# Tuning an antibody Fv against a bacterial monooxygenase

The target is antibiotic biosynthesis monooxygenase from a Rhodospirillaceae bacterium.

Target sequence: MQAAIATLTAKEGAVDDLLAVGQEMAAAVNANEPGCLSYEVFKGEEANTIVFVERYENEAATEAHRNSDHFKTIGARMGPFMAARPAVLRLSDE

Starting Fv, numbered sequentially along each chain: VH: EVQLQQSGVELVRAGSSVKMSCKASGYDVTDYEMNWVKQRPGQGLEWIGYNFDGFGYITYNEKFKGKTTLTVDKSSNTAYMQLRSLTSEDSAVYFCARSDFESPGNEFDYWGQGTTLTVSS VL: DIQMTQIPSSLSASLGDRVSISCRASQDIKNNLNWYQQKPDGTIKLLIYFADDLASGVPSRFSGSGSGTDYSLTISNLEQEDIATYFCQQAYGRSYTFGGGTKLEIK

A model of the two together, with the target as the first chain:
Amino acid sequence: MQAAIATLTAKEGAVDDLLAVGQEMAAAVNANEPGCLSYEVFKGEEANTIVFVERYENEAATEAHRNSDHFKTIGARMGPFMAARPAVLRLSDE
Amino acid sequence: EVQLQQSGVELVRAGSSVKMSCKASGYDVTDYEMNWVKQRPGQGLEWIGYNFDGFGYITYNEKFKGKTTLTVDKSSNTAYMQLRSLTSEDSAVYFCARSDFESPGNEFDYWGQGTTLTVSS
Amino acid sequence: DIQMTQIPSSLSASLGDRVSISCRASQDIKNNLNWYQQKPDGTIKLLIYFADDLASGVPSRFSGSGSGTDYSLTISNLEQEDIATYFCQQAYGRSYTFGGGTKLEIK
């Protein structure tokens, strides 16, 4: 099993817009990625952040997420609201 | 078979601008960040910034903000860096280098061969 | 910006030797420390990432260690092909910075 914790930092005043796009991503992932065990988005403790908590059954499922059409199309709508690159912590039970 | 092929030697006059290229092969240039690095003789390496075209975010080193513009052309799988208002201080070798925001070290895993820029008065 | 102090600036050693290069950050960089090799022809490649992970295709005689602010690159059993300049890089901050480099020569 693989997991990721991805923190995105929004531009000033844009955290709610970024969260909304993130919620669209979560909906698309949960609907279209059978190898994704859970995909949830939250507002972070730090100001202007959102946090994705993601679980995948294996490396192939993780790769399928990144290569999916919805990841690319919805991801492209995040950039206007982002202040910095995502901070990603990758986890594995192996 | 990831490769980054940079444009050739550039000789330009002070005050003009230049646009150099970094053509990616073996992967889609929009799926990864493209970094740019400056190396002047005897001064080591200096990070300029990156562009992640897939999400549409760009970050510049503050030192190069206003000096540089980073772009990507998906149809040719090529990243570009434009430098404006050139001076002799811009004479250097410039590298492109790929990174992945999901990699634990944010490391530059593949590098172009470098483009030598010479700015003449 | 996070300052990276790399020591030594140059190093001369014999084939078969073991050498170490030191890199110190001005603050804790949480192992976000990478090492690169620049060959005499100017080409650059990744050696070590995330303090101690070996990059694909890199010989095991290269190793990284350290944490917090202090990191090192060790090259065991030096070979002729190891003639190069070595750079550390932090990729923790908003702006990435490199050490000043270490030019390695084989005598």

All structures and effects on binding here are computed, not measured.

## Around the target's Arg85 and Pro86

The first candidate combines heavy-chain p.Tyr50Trp + p.Phe101Leu with light-chain p.Tyr96Gln. Tyr50 rests against target Arg85, Tyr96 hydrogen-bonds to it, and Phe101 covers target Pro86 and Val88. The variant is predicted to be a far worse binder than the starting design. No reliable pose emerges to show which swap is responsible.

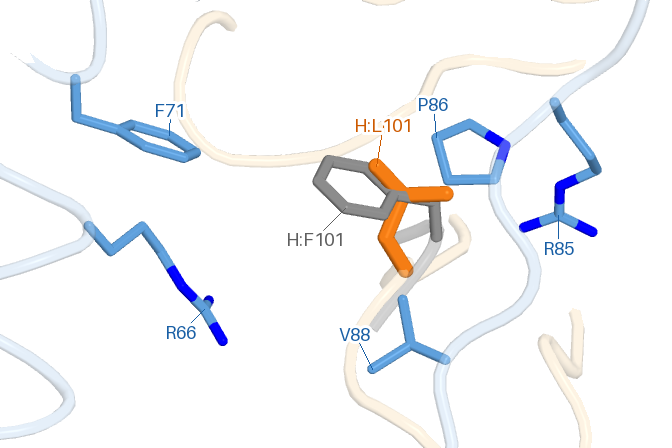
Heavy-chain p.Phe101Leu, with the old side chain gray, the new one orange, and target residues including Pro86 and Val88 blue. These views use one predicted model apiece and draw its polar contacts as dashes; the text goes by what most predictions agree on, which may be fewer bonds.

Heavy-chain p.Tyr32Ser + p.Gly54Pro + p.Phe101Ala removes the same Phe101 ring and alters two glancing contacts: Tyr32 with target Arg66, and Gly54 with target Lys72, Gly75 and Ala76. This binder is modelled to stick far worse than the running best. It cannot be placed with confidence, though lost packing or proline's rigidity could contribute.

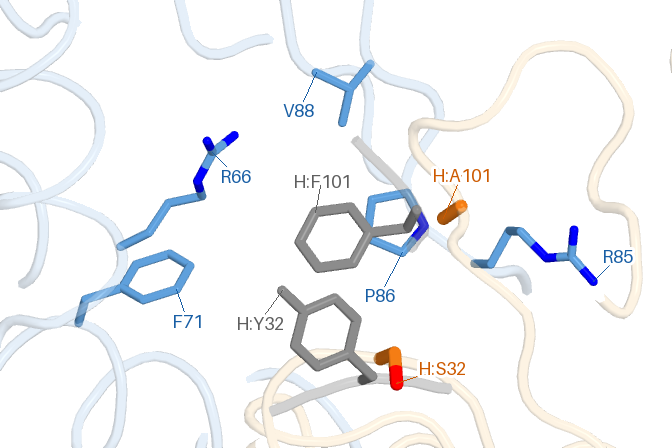
Heavy-chain p.Tyr32Ser + p.Phe101Ala with target Arg66, Pro86 and Val88.

Next, heavy-chain p.Gly56Asn joins light-chain p.Tyr96Phe. The glycine grazes target Gly79, and the tyrosine hydrogen-bonds to target Arg85. Incorporating both is expected to boost affinity, making this the running best. Asn56 bonds to the backbone of target Ala76, while heavy-chain Tyr57 trades packing on target Arg85 and Pro86 for bonds to the Ala83 and Ala84 backbone. These gains may outweigh the hydrogen bond Phe96 gives up.

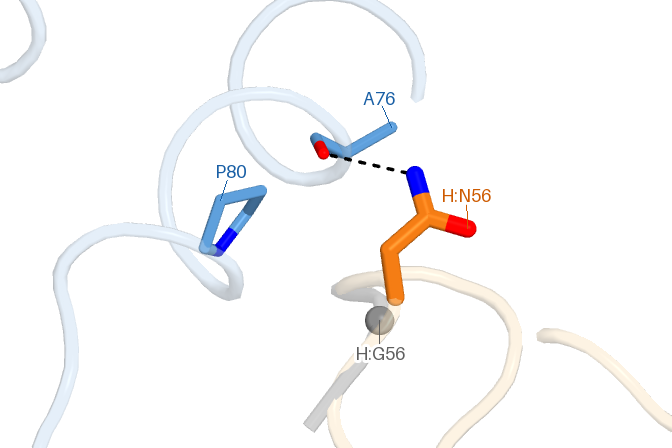
Heavy-chain p.Gly56Asn with target Ala76 and Pro80.

## The charges of CDR-H1

Heavy-chain p.Asp31Asn + p.Glu33Arg replaces two acids that form salt bridges with target Lys72 and Arg85, respectively. Compared with the running best, it is predicted to reduce affinity sharply. There is no dependable pose, but an arginine facing target Arg85 would plausibly repel it.

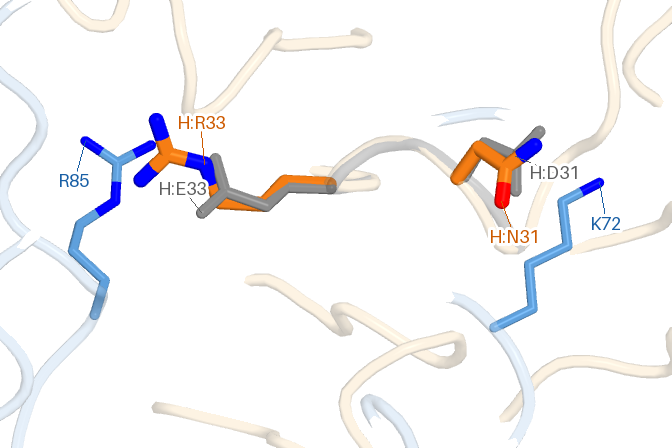
Heavy-chain p.Asp31Asn + p.Glu33Arg, overlaid on the earlier pose, with target Lys72 and Arg85.

Heavy-chain p.Asp31Leu alone removes the acid paired with target Lys72. The variant is computed to be about as good a binder as the running best, and is not kept. Leu31 retains a hydrogen bond from its backbone to target Arg66 and lies against Phe71 and Lys72. Heavy-chain Asp28 takes over the salt bridge, which probably compensates.

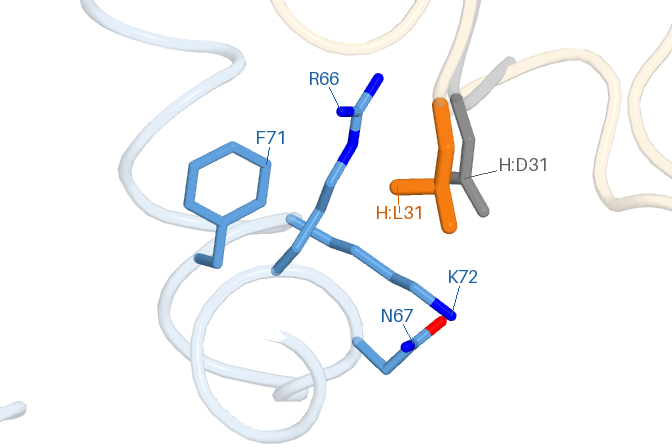
Heavy-chain p.Asp31Leu with target Arg66, Phe71 and Lys72.

## CDR-H2 and its neighbours

Heavy-chain p.Glu33Ile + p.Asn56Asp + p.Tyr57Phe changes the partners of target Arg85, Ala76 and the loop around Ala84. The resulting binder is predicted to stick far worse than the running best. It adopts a different pose, with Ile33 making no lasting contact, Asp56 skimming target Lys72, and Phe57 moving onto the target's helix. Losing the Arg85 salt bridge may unmoor it.

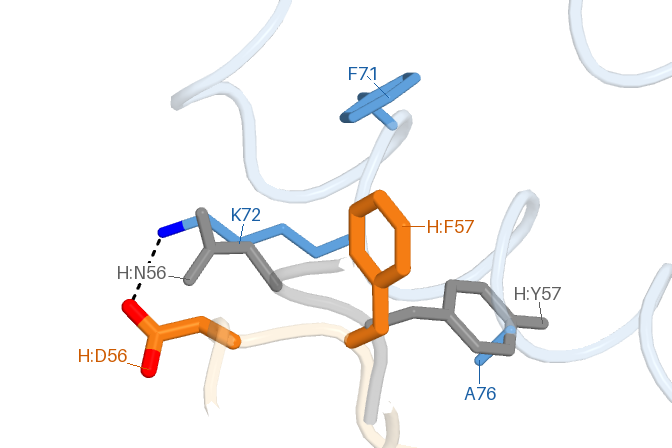
Heavy-chain p.Asn56Asp + p.Tyr57Phe, with the old binder overlaid, beside target Phe71, Lys72 and Ala76.

Heavy-chain p.Phe55Leu replaces a ring nestled among target Phe71, Gly75, Met78 and Met82. The swap is expected to reduce affinity. Leu55 keeps a backbone bond to target Gly79 and touches Gly75 and Pro86, but loses the other ring contacts. It seems too small for this hydrophobic patch.

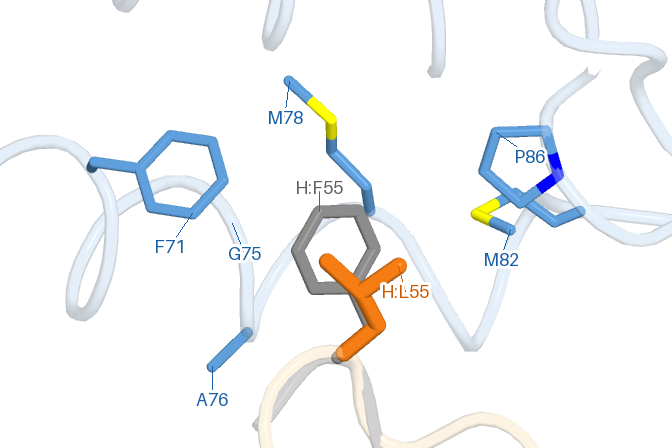
Heavy-chain p.Phe55Leu with target Phe71, Met78 and Met82.

Heavy-chain p.Tyr50Lys + p.Ser99Lys changes one residue that leans on target Arg85 and another that brushes it. Predicted affinity falls far below that of the running best. No convincing pose appears, and two added positive charges beside an arginine are a likely cause.

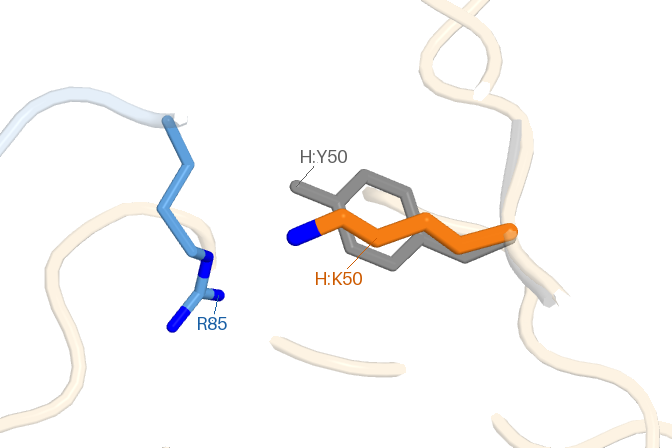
Heavy-chain p.Tyr50Lys, overlaid on the earlier pose, with target Arg85.

Heavy-chain p.Glu33Thr + p.Asn56Arg replaces the acid paired with target Arg85 and the amide bonded to target Ala76. The variant is modelled as a far worse binder than the running best. Its pose is uncertain, but the result again fits a need for an acid at heavy-chain position 33.

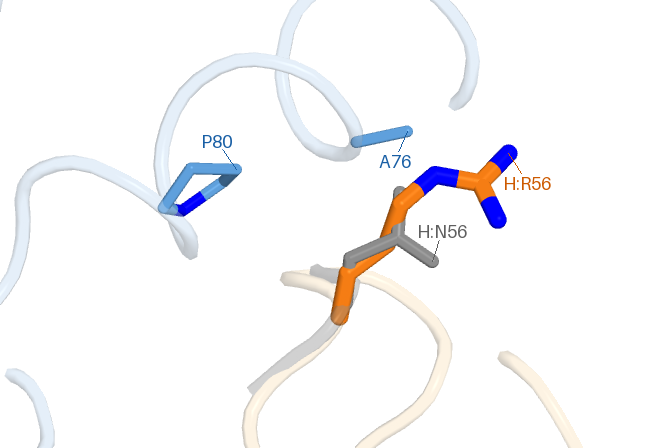
Heavy-chain p.Asn56Arg, overlaid on the earlier pose, with target Ala76 and Pro80.

Heavy-chain p.Asp31Leu + p.Glu33Asp revisits the salt bridges to target Lys72 and Arg85. This binder is predicted to stick worse than the running best. Leu31 behaves as before, and Asp33 still reaches Arg85. Since the leucine alone is roughly neutral, the shorter acid probably pairs less favorably.

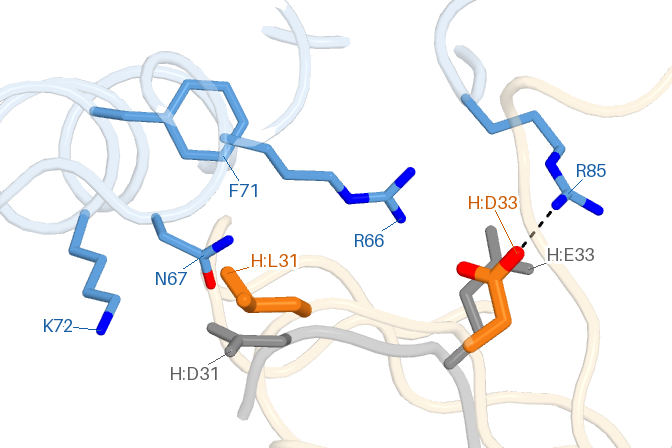
Heavy-chain p.Asp31Leu + p.Glu33Asp with target Lys72 and Arg85.

Heavy-chain p.Asn56Pro + p.Ser99Gly + p.Phe101Met alters the bond to target Ala76, a faint contact with Arg85, and the packing over Pro86 and Val88. Incorporating all three is expected to cut affinity steeply. With no trustworthy pose, contacts cannot explain the drop.

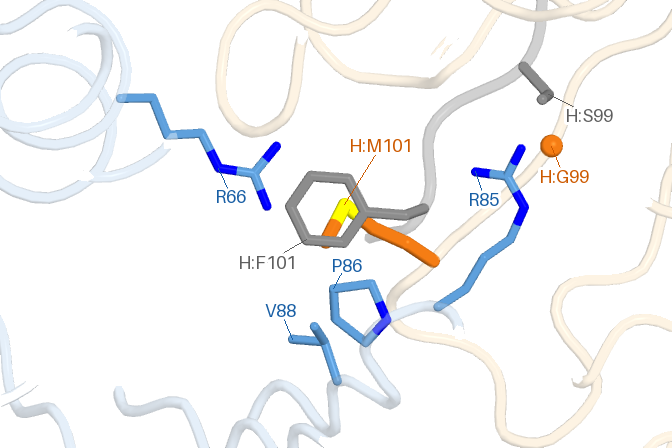
Heavy-chain p.Ser99Gly + p.Phe101Met with target Arg85, Pro86 and Val88.

Heavy-chain p.Asp31Leu + p.Gly54Ile swaps the partner of target Lys72 and a glycine whose backbone now bonds to target Ala76. Compared with the running best, it is predicted to reduce affinity. Ile54 keeps that bond and adds packing against target Phe71 and Lys72, so the cost may be crowding or backbone strain where glycine fits easily.

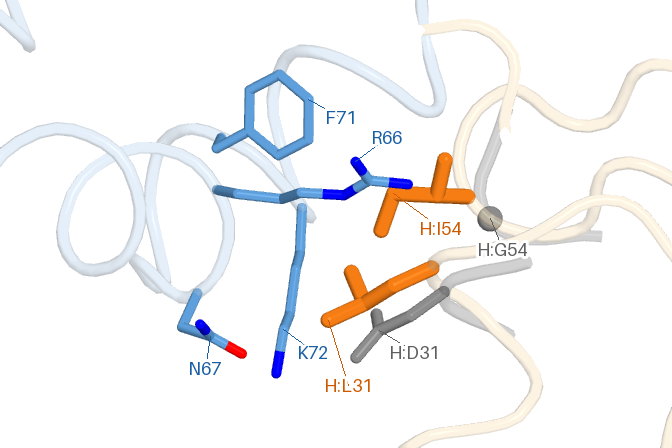
Heavy-chain p.Asp31Leu + p.Gly54Ile with target Phe71 and Lys72.

Heavy-chain p.Gly54Val + p.Phe101Tyr + p.Glu107Gly changes that glycine, the ring over target Pro86 and Val88, and a glutamate with no stable target contact. The variant is computed to be a worse binder than the running best. Tyr101 preserves the ring's contacts and Val54 packs like Ile54, but heavy-chain Asn56 loses its bond to target Ala76. A branched residue replacing the glycine is again the suspect.

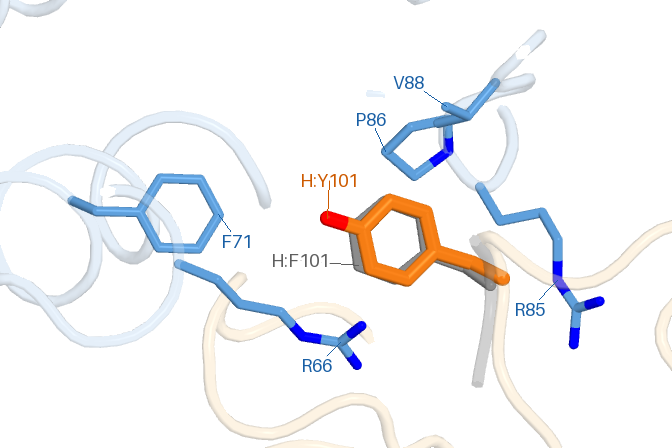
Heavy-chain p.Phe101Tyr with target Pro86 and Val88.

Heavy-chain p.Tyr57Thr replaces a residue that lies across target Gly79, Met82 and Ala84 and bonds to the loop's backbone. This binder is modelled to stick far worse than the running best. Thr57 reaches only Gly79, and heavy-chain Phe55 loses target Met78 and Met82, suggesting that the two rings work together.

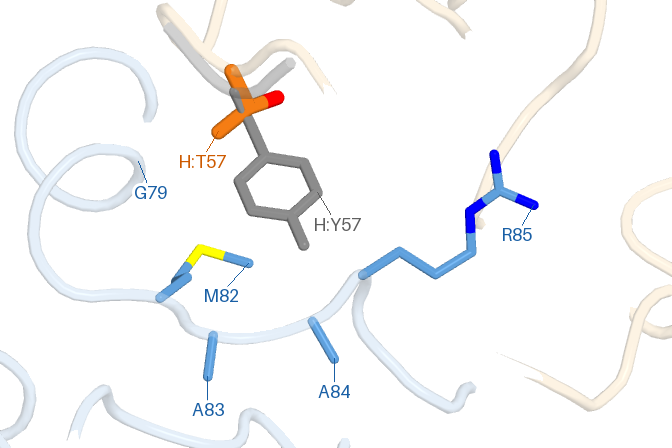
Heavy-chain p.Tyr57Thr with target Gly79, Met82 and Ala84.

## CDR-H3 and the aromatic contacts

Heavy-chain p.Asp100Glu + p.Glu102Lys changes two acids paired with target Arg66, the second also with Arg90. Incorporating them is expected to reduce affinity greatly. Glu100 keeps its bridge, while Lys102 pairs with target Glu54, apparently a poor exchange for the arginine bridges.

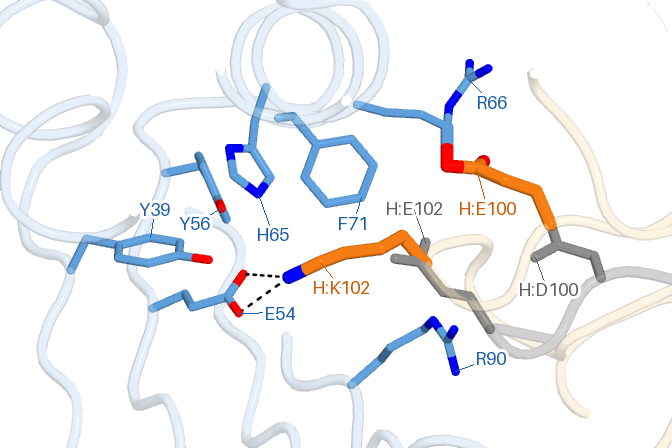
Heavy-chain p.Asp100Glu + p.Glu102Lys with target Glu54, Arg66 and Arg90.

Heavy-chain p.Asn106Leu replaces an amide that touches and hydrogen-bonds to target Arg85. Compared with the running best, it is predicted to enhance affinity, and it is carried forward. Leu106 packs against Arg85 while heavy-chain Tyr50 picks up a hydrogen bond to it. Arginine's hydrocarbon stem may suit a nonpolar neighbour.

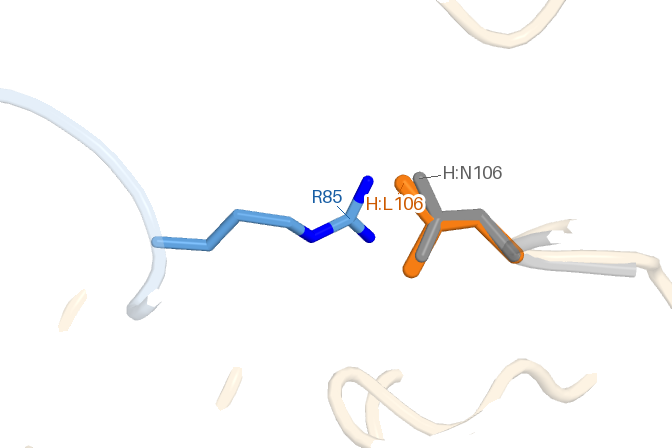
Heavy-chain p.Asn106Leu with target Arg85.

Heavy-chain p.Tyr50Phe + p.Tyr57Phe + p.Phe101Tyr removes hydroxyls from residues bonded to target Arg85 and the Ala83–Ala84 backbone, and adds one to the ring over Pro86 and Val88. The variant is predicted to be a better binder than the running best, and replaces it. All three rings keep their packing, and Phe57 also reaches target Arg85. The rings seem to matter more than the lost hydrogen bonds, though no single swap can take the credit.

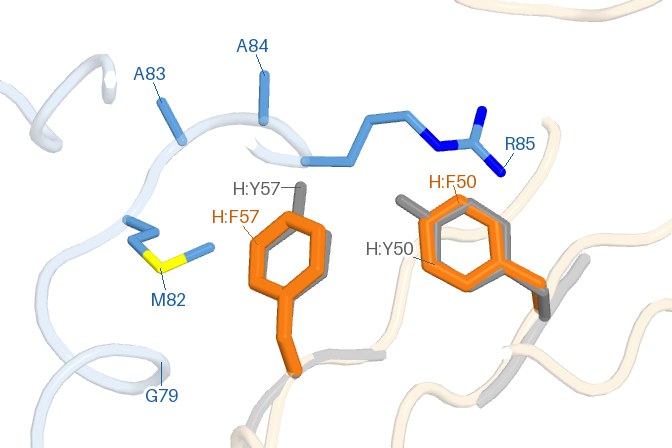
Heavy-chain p.Tyr50Phe + p.Tyr57Phe with target Met82, Ala83, Ala84 and Arg85.

## The whole interface

That candidate is the best overall: VH: EVQLQQSGVELVRAGSSVKMSCKASGYDVTDYEMNWVKQRPGQGLEWIGFNFDGFNFITYNEKFKGKTTLTVDKSSNTAYMQLRSLTSEDSAVYFCARSDYESPGLEFDYWGQGTTLTVSS VL: DIQMTQIPSSLSASLGDRVSISCRASQDIKNNLNWYQQKPDGTIKLLIYFADDLASGVPSRFSGSGSGTDYSLTISNLEQEDIATYFCQQAYGRSFTFGGGTKLEIK

It carries heavy-chain p.Tyr50Phe + p.Gly56Asn + p.Tyr57Phe + p.Phe101Tyr + p.Asn106Leu and light-chain p.Tyr96Phe. Its interface is confidently modelled, and it is predicted to bind far better than the starting design.

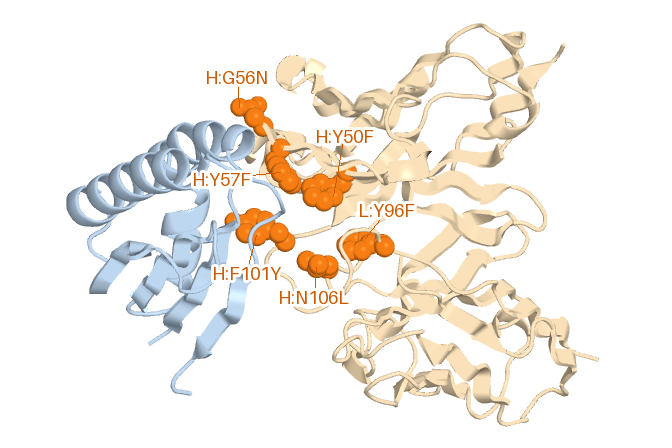
The final complex, with the target pale blue, the binder pale orange and the changed side chains as orange spheres.

The predictions favor a binder that meets the target's arginines with acids: heavy-chain Glu33 for Arg85, Asp100 for Arg66, and Glu102 for both Arg66 and Arg90. With its charge matched, target Arg85 suits nonpolar neighbours, here heavy-chain Phe50 and Leu106 and light-chain Phe96.

They also favor aromatic rings at heavy-chain positions 55, 57 and 101, covering the target from Phe71 to Val88, while heavy-chain Gly54 and Asn56 hold the backbone of target Ala76. Heavy-chain position 31 accepts either aspartate or leucine. The changes to avoid, several seen only in combination, are positive charges facing the arginines, smaller side chains in place of those rings, a shortened or missing acid at heavy-chain 33, and branched residues at heavy-chain 54.